User: A tyrosine on a helix of IbaG, the acid stress protein from Buchnera aphidicola, lies amid the site covered by a 94-residue minibinder. What surrounds it?

Target sequence: MKLLHTEIKNILKNKLLLKEIIIKGFEKNIEIIAIGQIFLNLKQVQRQKIIYAPLMKYFENNDIHSICIEAYTLKEWSKIQKKM

Starting binder: GLTIKEAYEKVREIVERAEKAGKVKDVELDADEDFGLMTIQVHDPKDPDRKAALTALFMPGGVLIENQEKESLEDFLDPDEVEEIYALFRSVIN

Backbone model:
Amino acid sequence: MKLLHTEIKNILKNKLLLKEIIIKGFEKNIEIIAIGQIFLNLKQVQRQKIIYAPLMKYFENNDIHSICIEAYTLKEWSKIQKKM
Amino acid sequence: GLTIKEAYEKVREIVERAEKAGKVKDVELDADEDFGLMTIQVHDPKDPDRKAALTALFMPGGVLIENQEKESLEDFLDPDEVEEIYALFRSVIN
């Protein structure tokens, strides 16, 4: 459980210019919140692709069962935190 | 089986019809055929902060379908519409 989440966080951190990555979930059911300006002016399908692409081998090997991906720019994230 | 583009076009007909019927608004449907992704986002016509967002990842072994919001398509669309969308996703050959 913790090893998989740490691996995912490291892969995303090493491959993507992200301000922050939050990994949640339980065992093979993962939630990712990715925050970074890399998402500026991107449609949701492109944001999803950016996160899925480095993780594809984990789906092919059934190491990840499900994933929920929330991808925000810094401005979008700030707005969400104010609504909390 | 369907291509991703064929599934996209059929899903588009369903969600656009639902939008015209006032069941949802601000429908966003996009696909990346080369990578094998499709995303659907629809909004509650009565509450702009409520939305459903669904991602389909098309792999050789099947499709992975994930809700990206606490609401789901079932909260806005009729059961037969949702069932048809999922059937279209599962019909894709990738």

Advisor: The binder lays a sheet and a loop over target Tyr52 and its helical neighbours, from Gln44 to Phe59, and also reaches the target strand around Ile67. All structures and binding effects here come from building and assessing computer models, not from measurement.

User: Binder Gln41, on strand 2, has no steady contact with the target. What does Q41M do?

Advisor: Predicted binding is about the same, so the starting design remains the current lead. Methionine rests against target Gln44, but that contact apparently adds little.

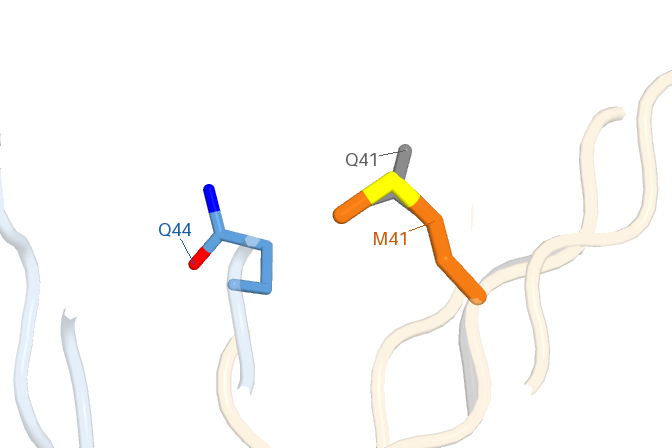
Q41M beside target Gln44, with the old side chain gray, the new one orange and the target's residues blue. The close-ups each come from a single predicted structure, whose polar contacts are dashed; the text goes by what most predictions agree on, which may be fewer bonds.

User: Binder Phe35 reaches from a loop to target Lys49, Tyr52, Ala53 and Met56. How does F35W fare?

Advisor: The predicted effect is negative, and phenylalanine stays. Tryptophan meets the same residues, while binder Asp32 stops packing against target Lys49. The larger ring may disturb its neighbours without finding any new partner.

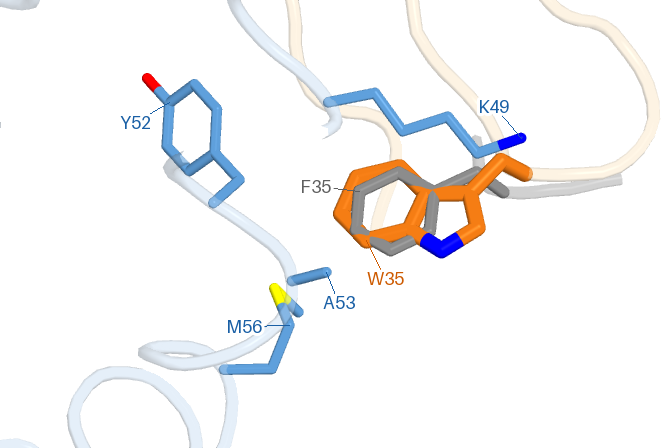
F35W with target Lys49, Tyr52, Ala53 and Met56.

User: What about T39N? Binder Thr39, on strand 2, lies against target Gln44 and Val45.

Advisor: This replacement is expected to hurt and is dropped. Asparagine keeps those partners, but binder Thr55 loses its hydrogen bond and packing with target Gln48. Threonine's branched side chain suits a strand and may hold this part of the sheet in position better.

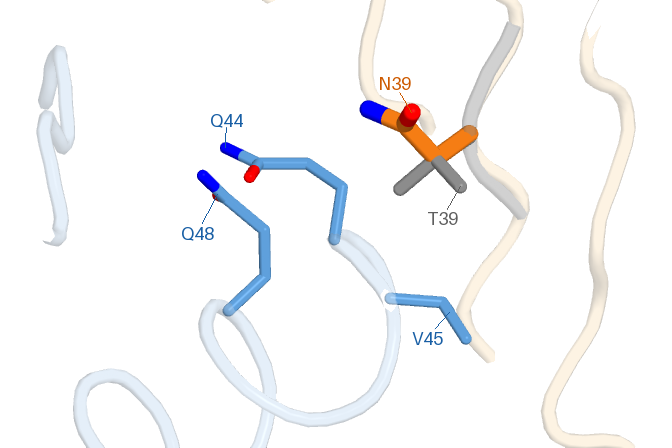
T39N with target Gln44, Val45 and Gln48.

User: On strand 4, binder Glu66 touches target Ser66 and Ile67 and hydrogen-bonds to the latter's backbone. And E66D?

Advisor: It is predicted to be harmless but no gain, so the current lead stands. The shorter acid makes the same contacts. Elsewhere, gains such as binder Leu57 reaching target Phe59 may offset losses such as the salt bridge from binder Asp49 to target Lys83.

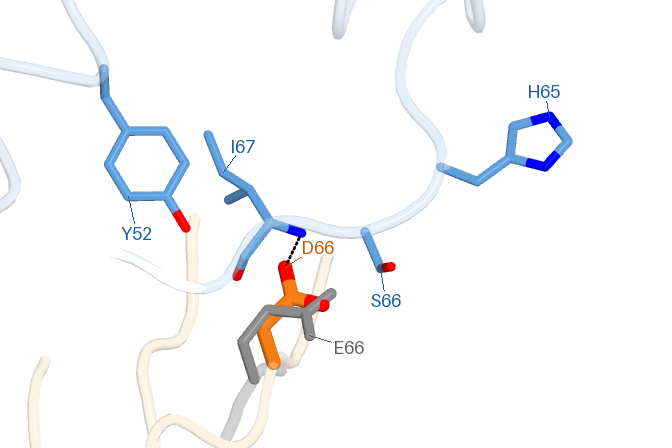
E66D near target His65, Ser66 and Ile67.

User: Binder Asp32, on strand 1, hydrogen-bonds to target Gln46 and lies against target Lys49, forming a salt bridge. What happens with D32Y?

Advisor: Predicted binding is far weaker, and the candidate is discarded. It cannot be placed reliably on the target, so its contacts are unknown. One possibility is that the bulky, rigid ring does not fit beside the helix.

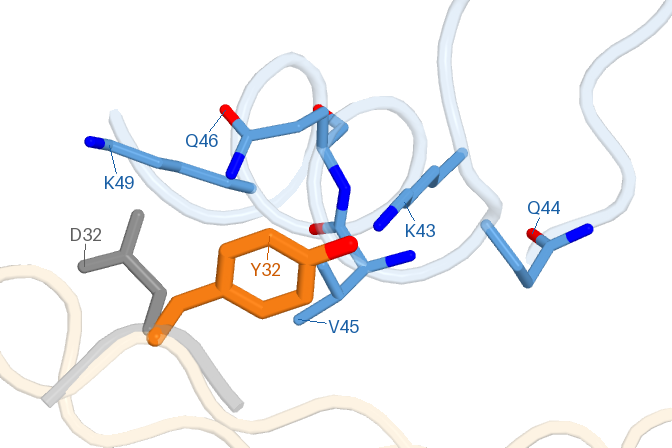
D32Y laid onto the earlier design's pose, near target Val45, Gln46 and Lys49.

User: The binder's own Ala53, on strand 3, makes no lasting target contact. What comes of A53I?

Advisor: The modelled interaction gets stronger, and this candidate becomes the current lead. Isoleucine reaches target Gln44, which also gains a hydrogen bond from binder Gln41. Binder Gln68 now touches target Gln48 and bonds to target Tyr52, although the bonds from binder Asp32 and Thr55 to target Gln46 and Gln48 disappear. A larger, strand-friendly side chain probably fills space that alanine leaves open.

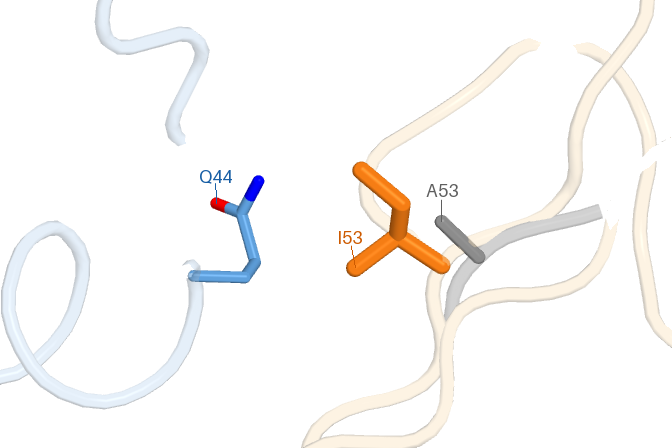
A53I beside target Gln44.

User: With that carried forward, binder Thr39 touches target Gln44 and Val45 and also bonds to the Val45 backbone. How does T39N do here?

Advisor: It is again predicted to be harmful, so threonine is kept. Asparagine retains the packing but lacks the backbone bond, and binder Gln41 loses its bond to target Gln44. In both settings, threonine seems to support the polar contacts around it.

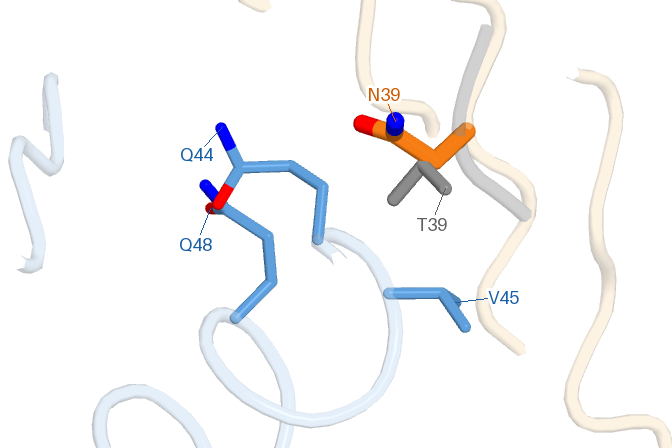
T39N in the A53I design, with target Gln44, Val45 and Gln48.

User: Binder Phe35 still sits against target Lys49, Tyr52, Ala53 and Met56. What is the effect of F35M?

Advisor: Predicted binding is weaker, and the replacement is left out. Methionine covers the same residues, but binder Thr39 loses its contact with target Gln44 and its bond to the target Val45 backbone. Together with the tryptophan result, this suggests that the patch prefers the size and flat shape of a phenyl ring.

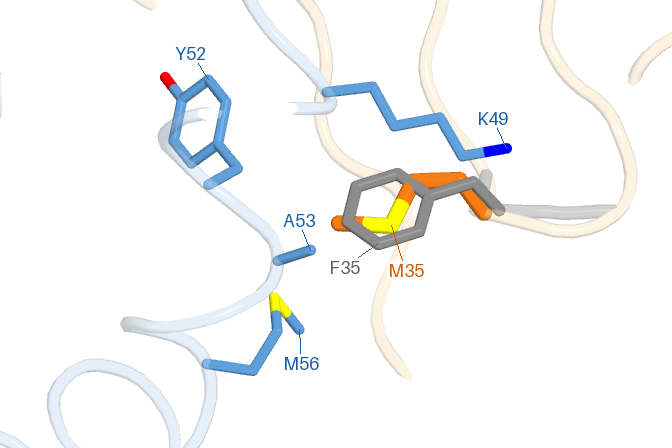
F35M with target Lys49, Tyr52, Ala53 and Met56.

User: Now that binder Gln41 hydrogen-bonds to target Gln44, what does Q41M do?

Advisor: The predicted effect is neutral, leaving the current lead in place. Methionine finds no steady partner, while binder Glu28 comes against target Lys43. The lost bond may be worth little, as is common when water can take its place.

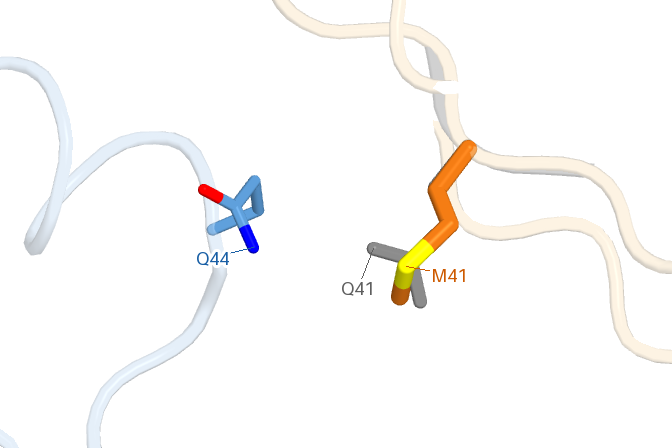
Q41M in the A53I design, beside target Gln44.

User: Binder Asp32 retains its packing and salt bridge with target Lys49. How about D32I?

Advisor: The modelled interaction hardly changes, and aspartate stays. Isoleucine lies against target Val45, Gln46 and Lys49, while binder Thr39 loses its Gln44 contact and backbone bond on the target. New packing may compensate for the missing charge. Since the salt bridge appears dispensable, tyrosine's trouble is more likely its size or shape.

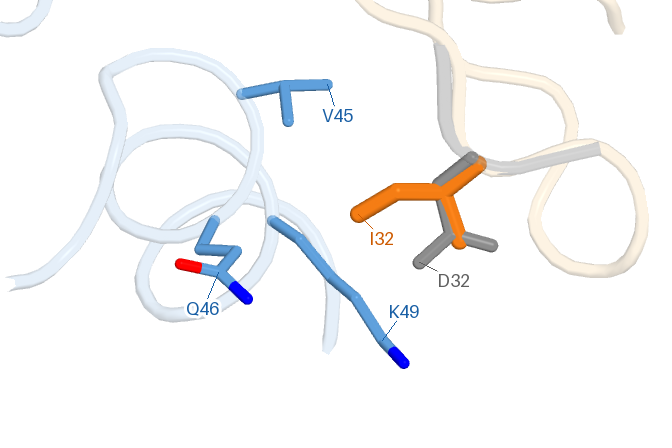
D32I with target Val45, Gln46 and Lys49.

User: Binder Gln68, in a loop, touches target Gln48, Cys68 and Ile69, bonding to Gln48, Tyr52 and the Ile69 backbone. What follows from Q68T?

Advisor: Predicted binding holds about level, so the current lead is unchanged. Threonine touches target Cys68 and Ile69 without those hydrogen bonds, and binder Glu66 loses its bond to target Ile67. Glutamine's polar network apparently brings little net benefit.

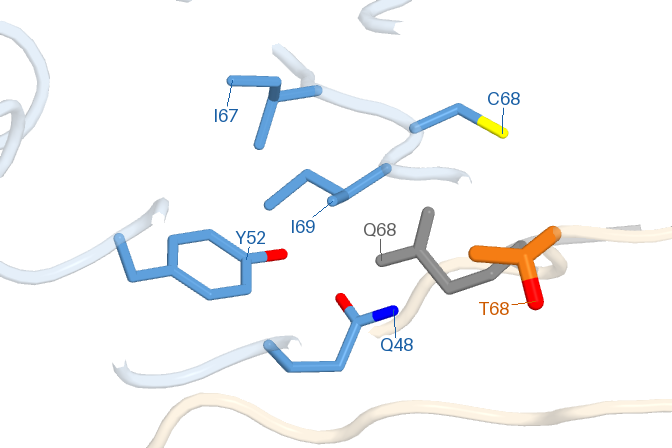
Q68T with target Gln48, Tyr52, Cys68 and Ile69.

User: Binder Ala31, on strand 1, only grazes target Val45. And A31F?

Advisor: This is expected neither to help nor to hurt, and is not adopted. Phenylalanine also just brushes target Val45, so its extra bulk probably points away from the interface.

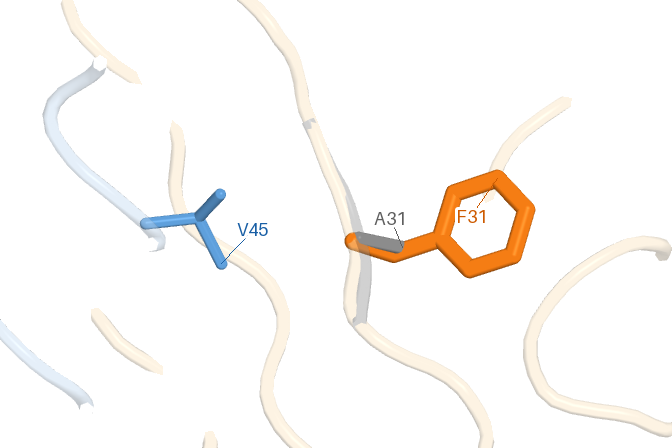
A31F beside target Val45.

User: What about E66L, given that binder Glu66 contacts target Ser66 and Ile67 and bonds to the Ile67 backbone?

Advisor: The predicted effect is strongly negative, so glutamate remains. Leucine touches only target Ser66, and binder Gln41 loses its bond to target Gln44. Because aspartate is tolerated, this stretch of target strand likely prefers a polar neighbour; leucine may cover backbone groups that it cannot satisfy.

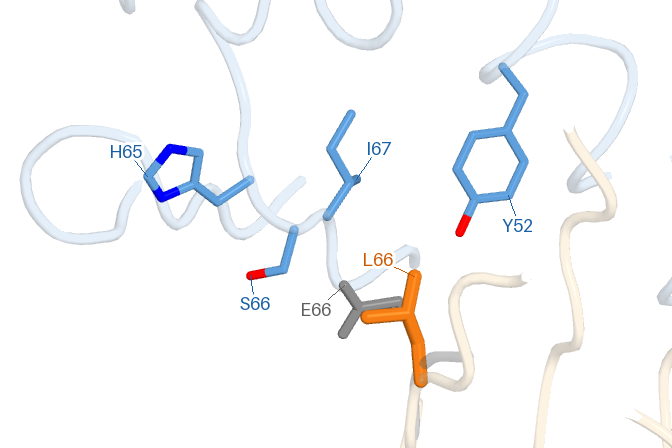
E66L near target His65, Ser66 and Ile67.

User: Binder Leu37, on strand 2, nestles among target Val45, Gln48, Lys49 and Tyr52. How does L37F turn out?

Advisor: The modelled interaction gets much weaker, and leucine is retained. Phenylalanine misses target Lys49. Binder Thr39 loses target Gln44 and its backbone bond, and binder Met59 parts from target Met56, though binder Gln68 gains a bond to the target Ile67 backbone. Losses on both sides suggest that the ring wedges the surfaces apart.

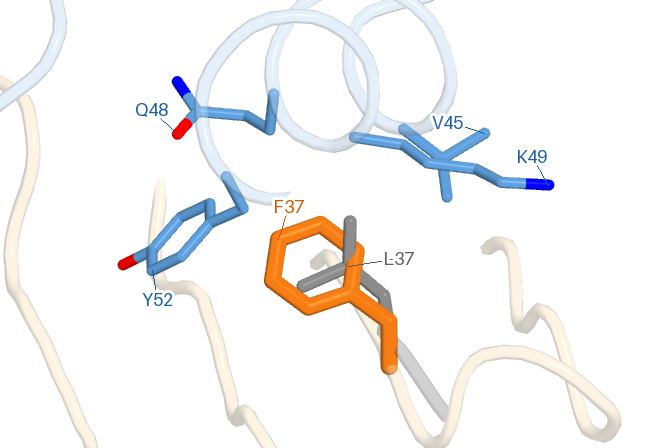
L37F with target Val45, Gln48, Lys49 and Tyr52.

User: On strand 3, binder Thr55 now touches target Gln48 and hydrogen-bonds to target Tyr52. What does T55N give?

Advisor: It is predicted to be harmful and is set aside. Asparagine touches and bonds to both residues, yet binder Thr39 loses its bond to target Val45, and binder Glu66 lets go of target Ile67. The local gains may come at the expense of the sheet's overall fit.

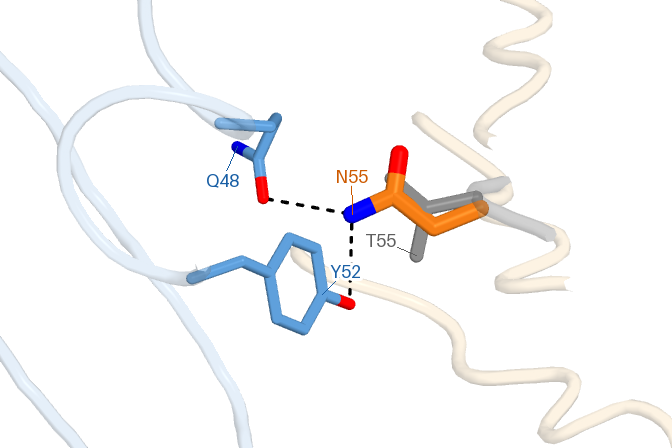
T55N with target Gln48 and Tyr52.

User: Binder Gln68 still engages target Gln48, Tyr52, Cys68 and Ile69. What happens with Q68P?

Advisor: Predicted binding is stronger, making A53I/Q68P the current lead. Proline touches only target Cys68. Binder Leu64 gains target Ser66, while binder Glu66 trades target Ser66 for Cys68 and gives up its backbone bond. The contacts alone do not explain the gain; proline may stiffen the loop in a suitable shape, which threonine would not.

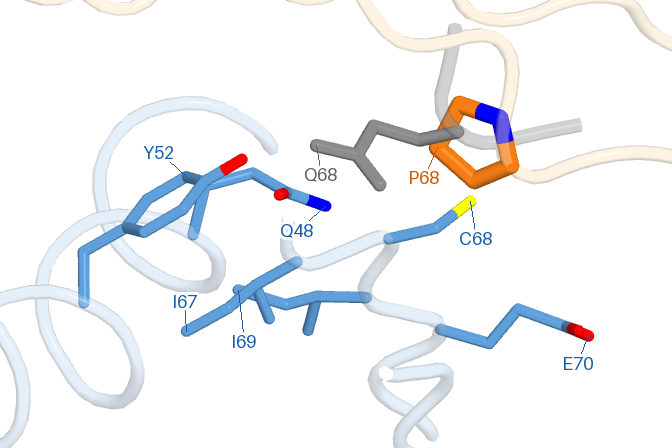
Q68P with target Gln48, Tyr52, Cys68 and Ile69.

User: Binder Val82, on helix 2, has no regular target partner. Does V82L matter?

Advisor: Predicted binding stays much the same, and valine is kept. Leucine has no steady contact either, presumably because the position is too far from the interface.

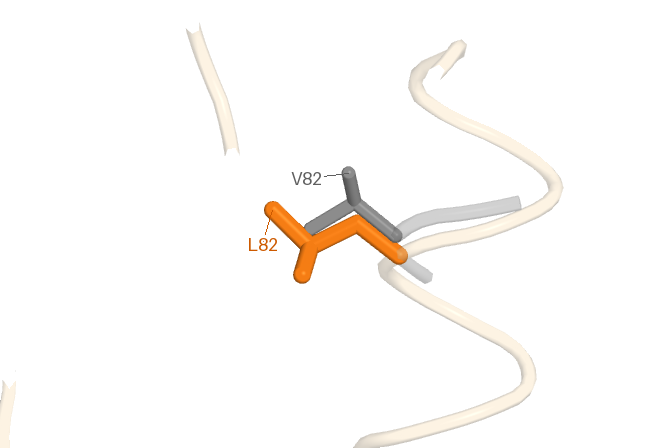
V82L, with no target residue close enough to be drawn.

User: Binder Pro68 rests on target Cys68. How does P68E compare?

Advisor: The predicted effect is negative, so proline stays. Glutamate touches target Gln48 and Ile69 and bonds to the Ile69 backbone, but binder Leu57 loses target Phe59 and binder Glu66 loses target Cys68. This fits the idea that loop shape counts for more here than hydrogen bonding.

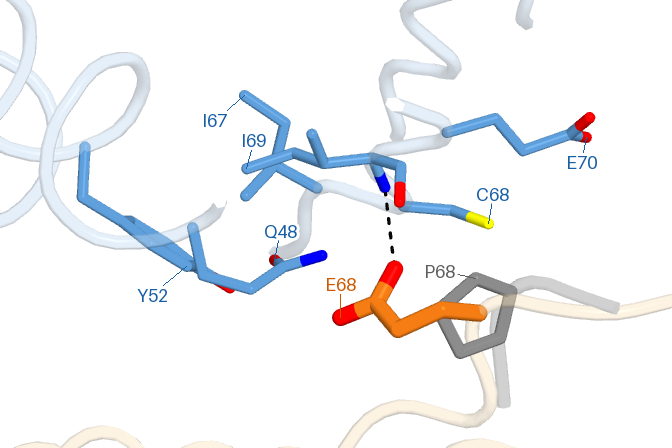
P68E with target Gln48, Cys68 and Ile69.

User: And A31G, where binder Ala31 makes only glancing contact with target Val45?

Advisor: The modelled interaction gets weaker, and alanine remains. Glycine skims target Val45 just as lightly, while binder Leu57 loses target Phe59. Local contacts offer no explanation. As phenylalanine is tolerated here, glycine's flexibility may be the problem, loosening the strand.

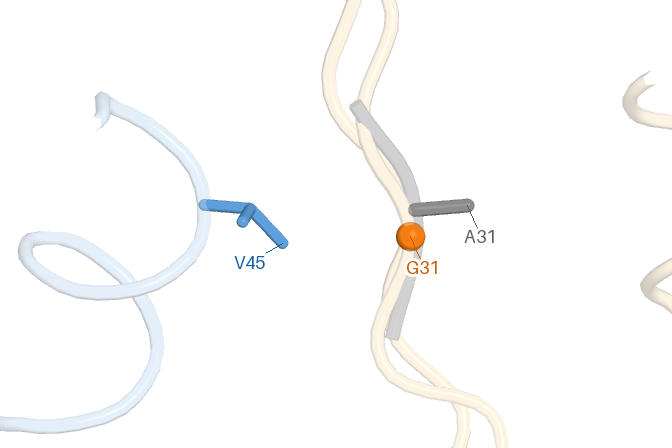
A31G beside target Val45.

User: Which design comes out best overall?

Advisor: A53I/Q68P, with far stronger predicted binding than the starting design and a confidently modelled interface.

Final sequence: GLTIKEAYEKVREIVERAEKAGKVKDVELDADEDFGLMTIQVHDPKDPDRKAILTALFMPGGVLIENPEKESLEDFLDPDEVEEIYALFRSVIN

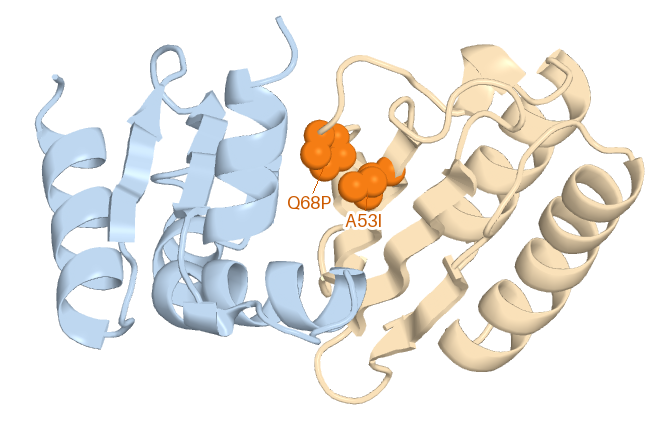
The whole final complex, with the target pale blue, the binder pale orange and the A53I/Q68P side chains as orange spheres.

User: What does this target want from a binder?

Advisor: The predictions favor a closely fitted hydrophobic centre, with binder Phe35 and Leu37 against the helix bearing target Tyr52. Binder Leu57, Met59 and Leu64 extend that surface toward target Met56 and Phe59, though no replacement tests them. Branched side chains are favored on the nearby strands: threonine at binder positions 39 and 55, and isoleucine at 53 to reach target Gln44. Beside the target strand, the preference is for an acidic residue at binder position 66 and proline at 68. Binder position 32 accepts aspartate or isoleucine, and 41 accepts glutamine or methionine.

On the binder, the predictions argue against tyrosine at 32, phenylalanine at 37 and leucine at 66 above all. They also disfavor tryptophan or methionine at 35, asparagine at 39 or 55, glycine at 31 and glutamate in place of Pro68. Overall, they appear to favor good fit and a steady backbone over additional hydrogen bonds.